A phenylalanine on a loop of the TfoX N-terminal domain-containing protein is the landmark of this binding site. Around it the target offers methionine, valine and further aromatic side chains, along with a second loop bearing lysine and arginine. The binder is a helical minibinder of 77 residues.

Target sequence: MAYDEVLAERVREQLEATEPVTAKKMFGGLVFMAQGNTVAGVVGDELFVRVAPEDTVEALTRPGARPFEVKGRVSKGWLLVAGEVLDDDVLDDWLHLGWEAAAELPPK

Starting binder: PLFPGYEEDEEEARELIREVARRFGRSEEEVLRKLRRFIREYGGMPLSLILYAAERAKEDPELRREFDRAVEEVLRQ

In silico complex, binder last:
């Protein structure tokens, strides 16, 4: 199993408190989509989350957050968050950012 | 560009496409076409997540098996 299933279930429950999401396994992680747009997901023991451009600087100041990057290249609009900082309130705050960022996109 | 909006990832993406084509017996053109379709269908899921997973697959056999299954699924479409 390439992702923390307990974290993934917590993510699903909090996202579905807002509206239904579809979960899809993807390359060792689990992604959660609303109306065809990915809001957040879990890979390993970490959350990855969509963050709008206007929120990125502040979001990167939060404990355990870092840019989503591969070999030093940053994927704009996505952050990784260490699972060990994600109590329920912190997770909810991150998922709220993901919802707001996804809401700026047209439905699929 | 191979993936509009991912210009900084182009060299790594080319390496992935070549490796997948070689390992799965497909042309690079077919791999590129199907990868583009897959990325679009996931609502703008970043190419970087796929490249991230490819890097992790190098170090963990279980992740490698999961990565290969995911590639097989993409190529089947």
């Amino acid at each position: 199993m390439a992702y923390d299933e307990v974290l993934a279930e917590r993510v699903r429950e909090q996202l579905e408190a807002t509206e239904p999401v579809t979960a899809k396994k993807m390359f060792g992680g689990l992604v959660f989509m609303a109306q065809g747009n990915t809001v957040a997901g879990v890979v390993g023991d970490e959350l990855f989350v969509r963050v709008a451009p206007e929120d990125t600087v502040e979001a990167l100041t939060r404990p355990g957050a870092r840019p989503f990057e591969v070999k030093g290249r940053v994927s704009k609009g996505w952050l990784l968050v260490a699972g060990e900082v994600l109590d329920d309130d912190v997770l909810d705050d991150w998922l709220h950012l993901g919802w707001e960022a996804a809401a700026e996109l047209p439905p699929k | 560009p191979l993936f509009p909006g991912y210009e900084e990832d182009e060299e790594e993406a080319r390496e992935l496409i070549r490796e997948v084509a070689r390992r799965f017996g497909r042309s690079e053109e077919e791999v590129l076409r199907k990868l583009r379709r897959f990325i679009r269908e996931y609502g703008g899921m970043p190419l970087s997540l796929i490249l991230y997973a490819a890097e992790r697959a190098k170090e963990d056999p279980e992740l490698r098996r999961e990565f290969d299954r995911a590639v097989e699924e993409v190529l089947r479409q």

Every structure and every effect on binding described here comes from computation, not experiment.

At the start, binder residues F38, I50, A53, F67 and A70 surround that phenylalanine, target F27. The binder's third helix also lies against target F48, F68 and V70, while acidic binder residues face target K71 and R73. Each round makes its substitutions in the best design so far and is judged against it.

Round 1 makes Y42I in helix 2, where the tyrosine rests against target K24, M26 and V31. How does predicted affinity change?

Prediction: It holds about steady, and Y42 stays. Isoleucine still meets target K24 and M26 but not V31, suggesting that a smaller nonpolar side chain can do most of the ring's work.

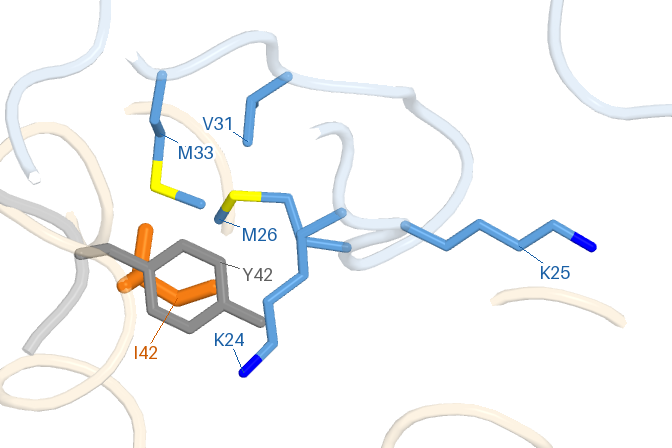
Y42I beside target K24, M26 and V31, with the old side chain gray, the new one orange and target residues blue. In every panel, a dashed line is a polar contact in that particular model; a bond that most other predictions lack is treated as absent in the text.

Round 2 makes D9H, replacing a loop aspartate that forms a salt bridge with target R73. Is this expected to enhance or reduce affinity?

Prediction: It is expected to enhance affinity, and D9H is carried forward. Histidine lies against target V70 and R73 and hydrogen-bonds to S75, while binder E11 and E15 gain salt bridges to target R73 and K71, respectively. The ring probably helps by adding packing and a polar contact while its neighbors take over the charge pairing.

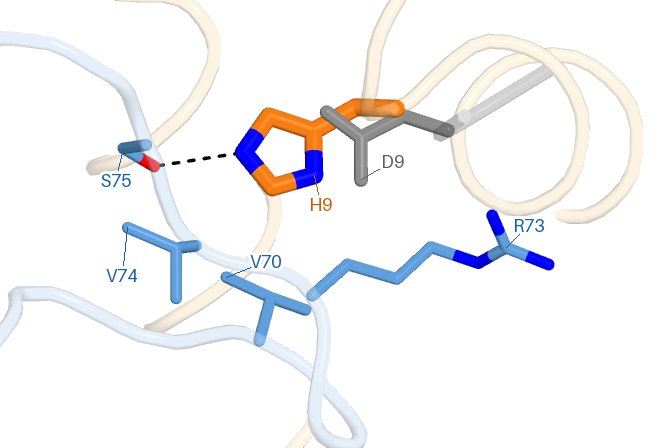
D9H with target V70, R73 and S75.

Round 3 tries E12K/E66G. Binder E12 pairs with target R73, and binder E66 hydrogen-bonds to the backbone of target M1. Can you tell whether binding improves or worsens?

Prediction: Modelled binding worsens. The lysine only grazes target K71, the glycine makes no lasting contact, and binder E15 loses its salt bridge. A positive charge facing a basic loop is a plausible cause, though the glycine may share the blame.

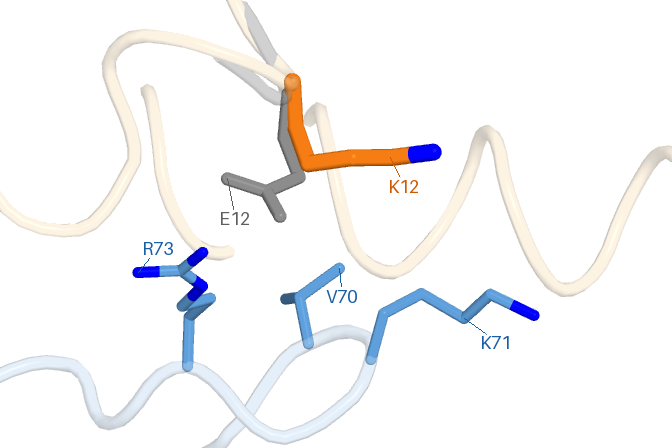
E12K near target V70, K71 and R73.

Round 4 alters two loop positions with E8R/G43W. The glutamate touches target S75 and hydrogen-bonds to the backbone of K76, while the glycine just brushes target M33, G36 and T38. Should you worry that this wrecks binding?

Prediction: Some worry is warranted, as binding is predicted to worsen. Tryptophan reaches target K108, but arginine hardly engages target R73 and V74. Charge repulsion or the bulk replacing glycine could be responsible.

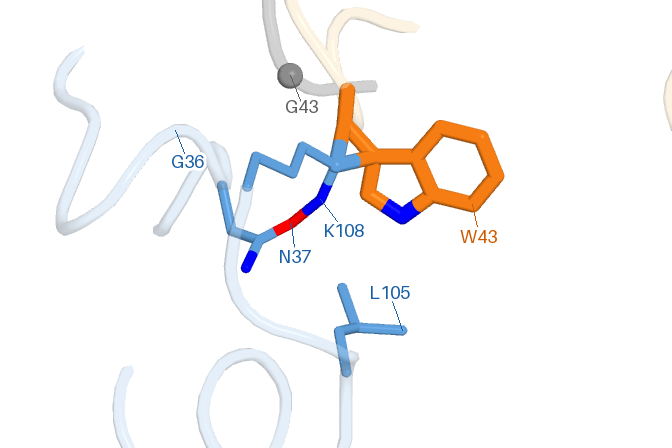
G43W with target G36, N37, L105 and K108, the old binder laid onto the new pose.

Round 5 brings E12W/M45Y, replacing the glutamate paired with target R73 and a helix 3 methionine against target M26 and F27. Does the variant retain, exceed or fall short of the binding of the best design so far?

Prediction: It is predicted to fall short. Tryptophan covers target V70 and K71, and tyrosine touches target M26, F27 and V31, hydrogen-bonding to the M26 backbone. However, target R73 loses its salt bridges to binder positions 11 and 12, which may outweigh the new packing.

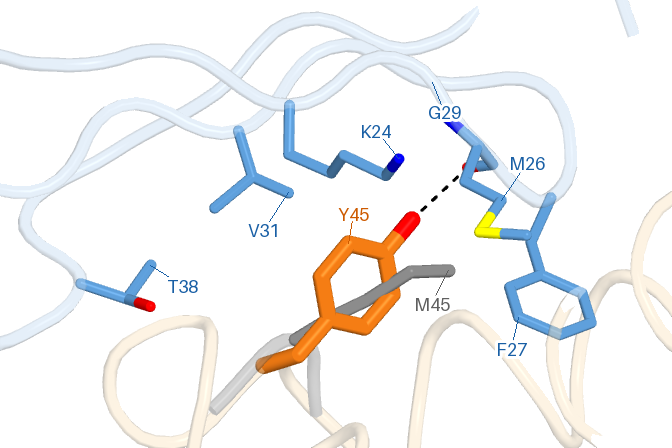
M45Y among target M26, F27 and V31.

Round 6 makes H9R, at the histidine that touches target V70 and R73 and hydrogen-bonds to S75. Which label fits: beneficial, detrimental or neutral?

Prediction: Detrimental to computed binding. Arginine lies along target R73 and bonds to its backbone, but gives up V70 and S75, and binder E11 loses its salt bridge. The compact histidine ring seems to suit this spot better than either aspartate or arginine.

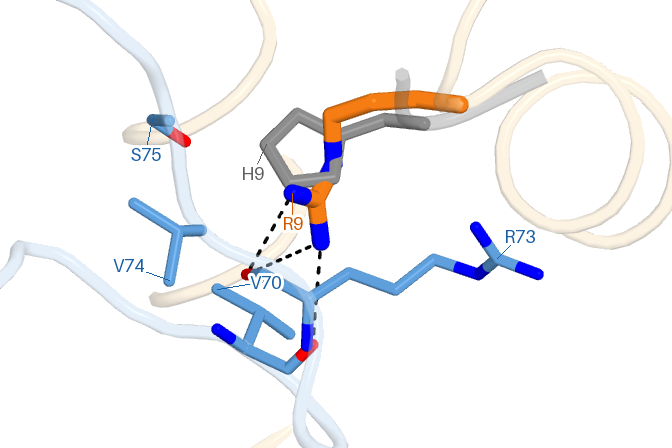
H9R with target V70, R73 and S75.

Round 7 tries G43N/V71E. The glycine sits at the fringe of target M33, G36 and T38, and the helix 4 valine at the fringe of target F27. What happens to predicted affinity?

Prediction: It falls. Asparagine only skims target M33, and glutamate finds no steady partner. A charge may be unwelcome near the target's phenyl ring, or the binder loop may need the flexibility of glycine.

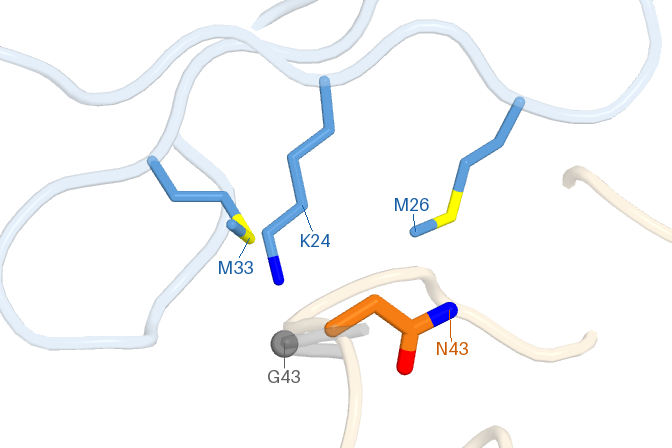
G43N near target K24, M26 and M33.

Round 8 makes E12Y/R56Y. Binder E12 has its salt bridge to target R73, while binder R56 in helix 3 scarcely reaches target V43 and G44. Would you expect enhanced or reduced affinity?

Prediction: Reduced affinity is expected. Binder Y12 settles on target V70 and K71, and binder Y56 on target M1. An aromatic ring may be a poor trade for a flexible polar side chain at position 12, but neither substitution is tested alone.

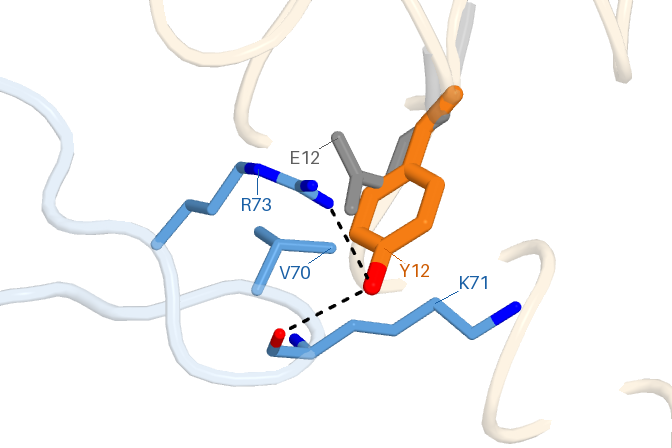
E12Y beside target V70, K71 and R73.

Round 9 makes E55L in helix 3, where the glutamate leans on target K71. Does this improve or worsen binding?

Prediction: Neither, as it looks neutral in the model, and E55 stays. Leucine touches target V70 and K71. Binder E12 switches its salt bridge from target R73 to K71 and binder E15 loses its own, so gains and losses may cancel.

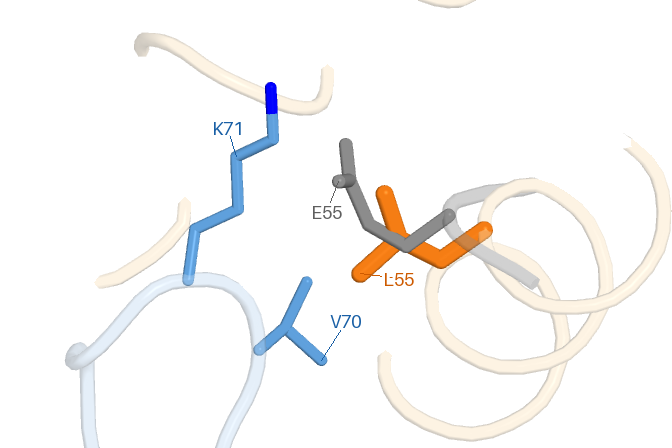
E55L with target V70 and K71.

Round 10 makes A70L, enlarging a helix 4 alanine that sits against target F27. Is there reason to fear for binding?

Prediction: Yes, binding is predicted to weaken. Leucine touches the same phenylalanine, so the contacts alone do not explain the loss. Space beside the ring may be too tight for a large side chain.

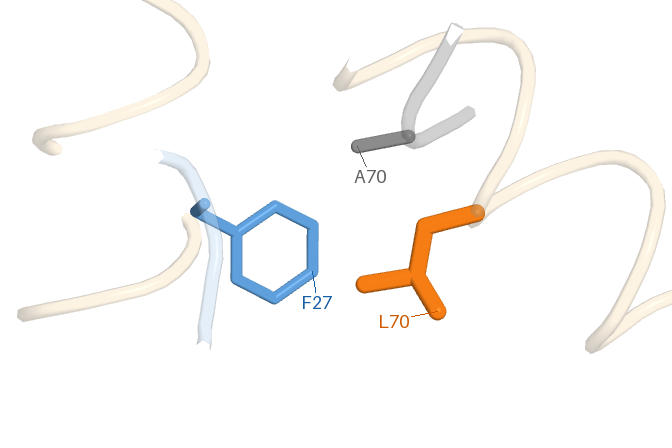
A70L beside target F27.

Round 11 tries A70S/V71M. The alanine contacts target F27, which the valine only just reaches. Does this variant match, exceed or fall short of the best design so far?

Prediction: It exceeds it in predicted binding, and both substitutions are carried forward. Serine stays against target F27 and adds a hydrogen bond to its backbone, while the longer methionine now packs against that residue. Either or both could supply the gain.

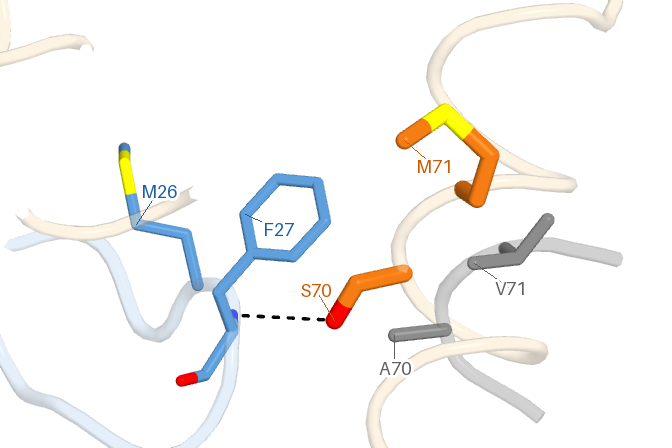
A70S/V71M with target M26 and F27.

Round 12 makes E12Q/R40Q. The glutamate pairs with target R73, and the helix 2 arginine hydrogen-bonds through its own backbone to target K108. Would you call this beneficial, detrimental or neutral?

Prediction: Neutral for predicted binding, and neither is kept. Binder Q12 lies against target R73 and bonds to the backbone of target V70, perhaps making up for the lost salt bridge. Binder Q40 retains the backbone bond, which needs no particular side chain.

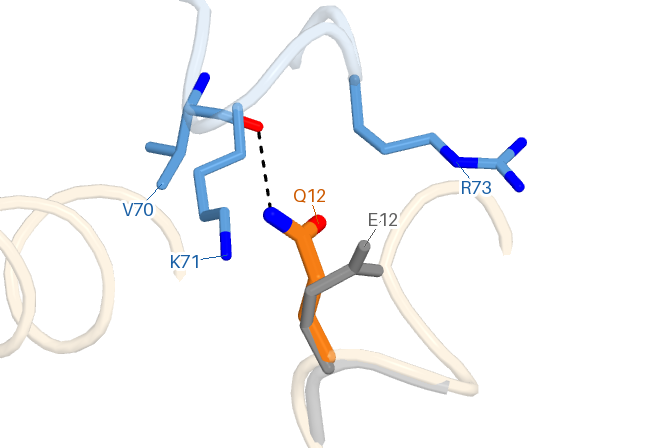
E12Q near target V70, K71 and R73.

Round 13 tries R56Y/E66V. The arginine now has no consistent target contact, and the glutamate lightly brushes target M1, A2 and G28. How does predicted affinity respond?

Prediction: It falls sharply. The variant cannot be placed reliably on the target, so no contacts are available to explain why. R56Y has now appeared in two unfavorable pairs, which casts suspicion on it without isolating it.

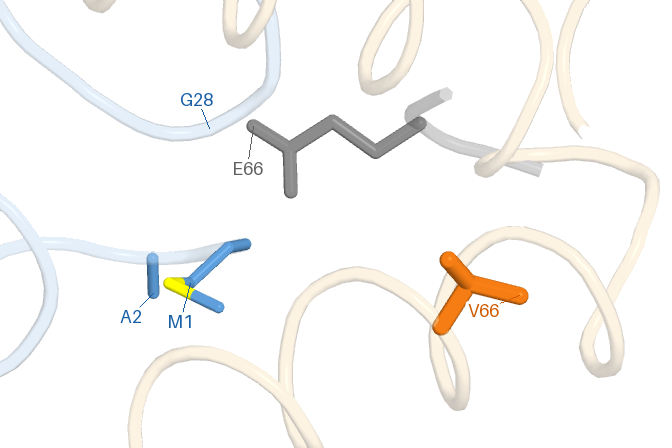
E66V near target M1, A2 and G28, with the variant laid onto the earlier design's pose.

Round 14 makes L63F/E66F in helix 4. The leucine grazes target A2, and the glutamate grazes target M1, A2 and G28. Is the pair expected to enhance or reduce affinity?

Prediction: It is expected to do neither, and is not kept. Binder F63 meets target A2 and V43, and binder F66 covers target M1, A2 and G28. The contacts do not show why this extra packing brings no net gain.

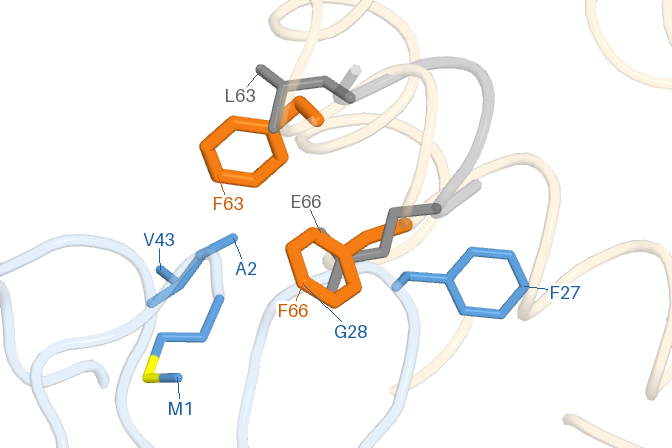
L63F/E66F with target M1, A2, G28 and V43.

Round 15 tries L49M/F67I. The helix 3 leucine nestles against target M26, V43 and F48, and the helix 4 phenylalanine against target F27. Can you say whether binding gets better or worse?

Prediction: Modelled binding stays about the same, so the best design so far stands. Methionine touches target M26, G29, V31 and F48, and isoleucine still meets target F27. Both remain nonpolar, which probably explains the tolerance.

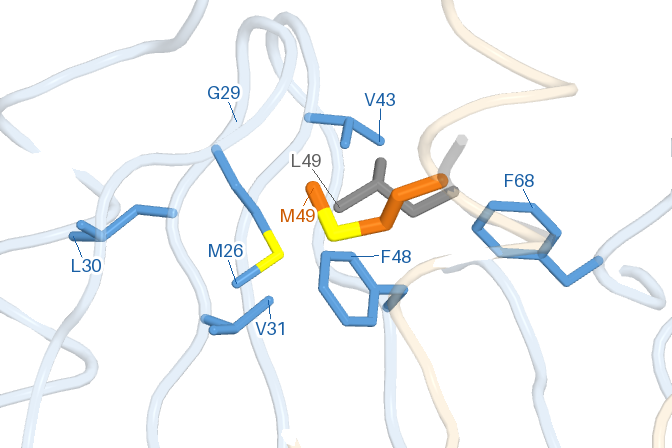
L49M among target M26, G29, V31, V43 and F48.

Round 16 makes P46F/L63F. The helix 3 proline rests on target W78, and the leucine is marginally in contact with target A2. Should you be concerned about losing binding?

Prediction: No, binding is predicted to improve greatly, and both are carried forward. Binder F46 lies on target K24 and V31, and binder F63 on target A2, G28 and V43. The rings plausibly fill space at two separate patches. L63F was part of a neutral pair in round 14, which hints at a role for P46F, although E66F could have masked a benefit there.

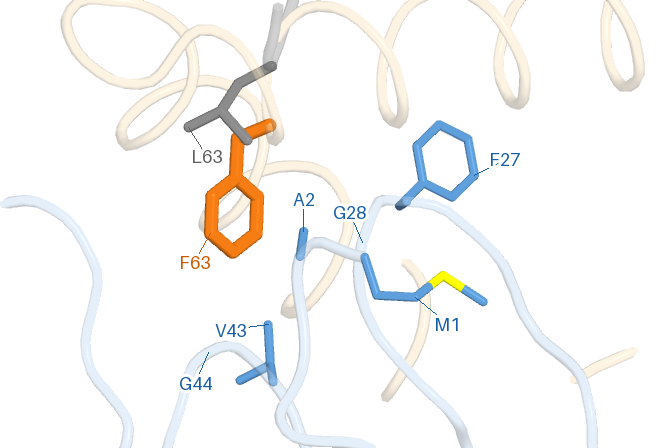
L63F with target A2, G28 and V43.

Round 17 tries E66W/S70I. The glutamate now touches target G28, while the serine contacts target M26 and F27 and bonds to the F27 backbone. Does the variant retain, surpass or fall short of the binding of the best design so far?

Prediction: Its computed binding falls far short. Tryptophan spreads over target A2, K25, F27 and G28, and isoleucine touches target F27 without the hydrogen bond. Crowding at binder position 70 would agree with A70L, though the lost bond and the tryptophan may also contribute.

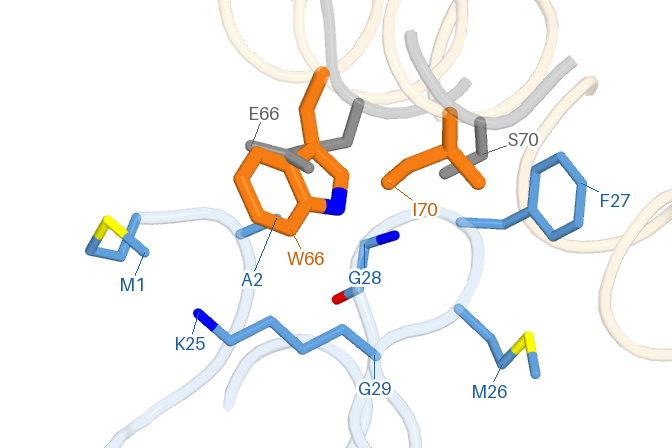
E66W/S70I with target A2, K25, M26, F27 and G28.

Round 18 makes Y52I/F63A. The helix 3 tyrosine spans target V43, F68 and V70, and the phenylalanine spans target A2, G28 and V43. Which would you choose: beneficial, detrimental or neutral?

Prediction: Strongly detrimental to predicted binding. Isoleucine keeps target F68 and V70 but misses V43, and alanine holds no stable contact. Removing both rings probably leaves the surface around target V43 poorly covered, though their shares cannot be separated.

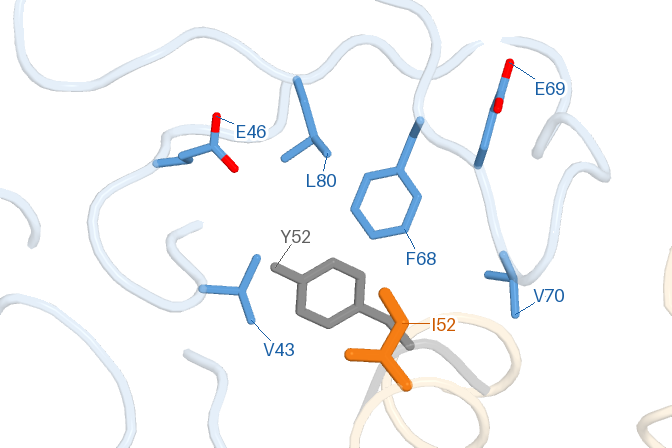
Y52I beside target V43, F68 and V70.

The best design overall is the round 16 variant, which carries D9H/P46F/L63F/A70S/V71M. It ranks far above the start in predicted binding, and its interface is modelled with confidence.

Final binder: PLFPGYEEHEEEARELIREVARRFGRSEEEVLRKLRRFIREYGGMFLSLILYAAERAKEDPEFRREFDRSMEEVLRQ

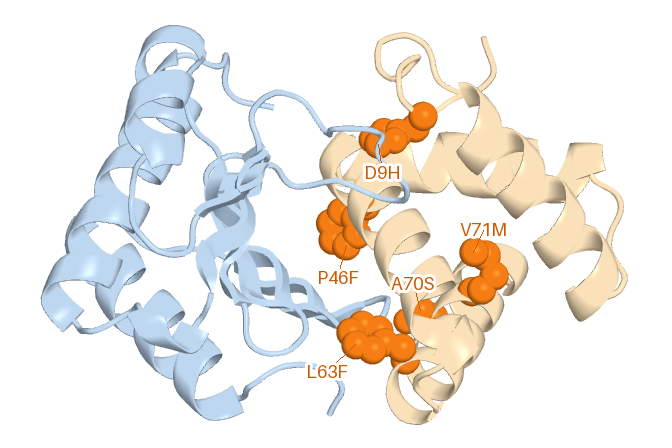
The whole final complex, with the target pale blue, the binder pale orange and side chains that differ from the start as orange spheres.

The predictions favor a binder that encloses target F27 in nonpolar side chains, here binder F38, L49, I50, A53, F67, M71 and V74, with a small serine at position 70 bonding to the target backbone. They also favor aromatic rings on the neighboring surface: binder F46 against target K24 and V31, and binder Y52 and F63 around target V43. At the target's basic loop, they favor binder H9 bonding to target S75, with binder E11, E12 and E15 facing target K71 and R73. Y42I, E55L, E12Q/R40Q and L49M/F67I appear tolerated.

The clearest things to avoid are bulk at binder position 70 and arginine at position 9. On the less certain evidence of paired substitutions, the predictions also disfavor added positive charge facing the basic loop, aromatics at binder positions 12 and 56, glutamate at 71, replacing binder G43, and shrinking the rings at 52 and 63 together.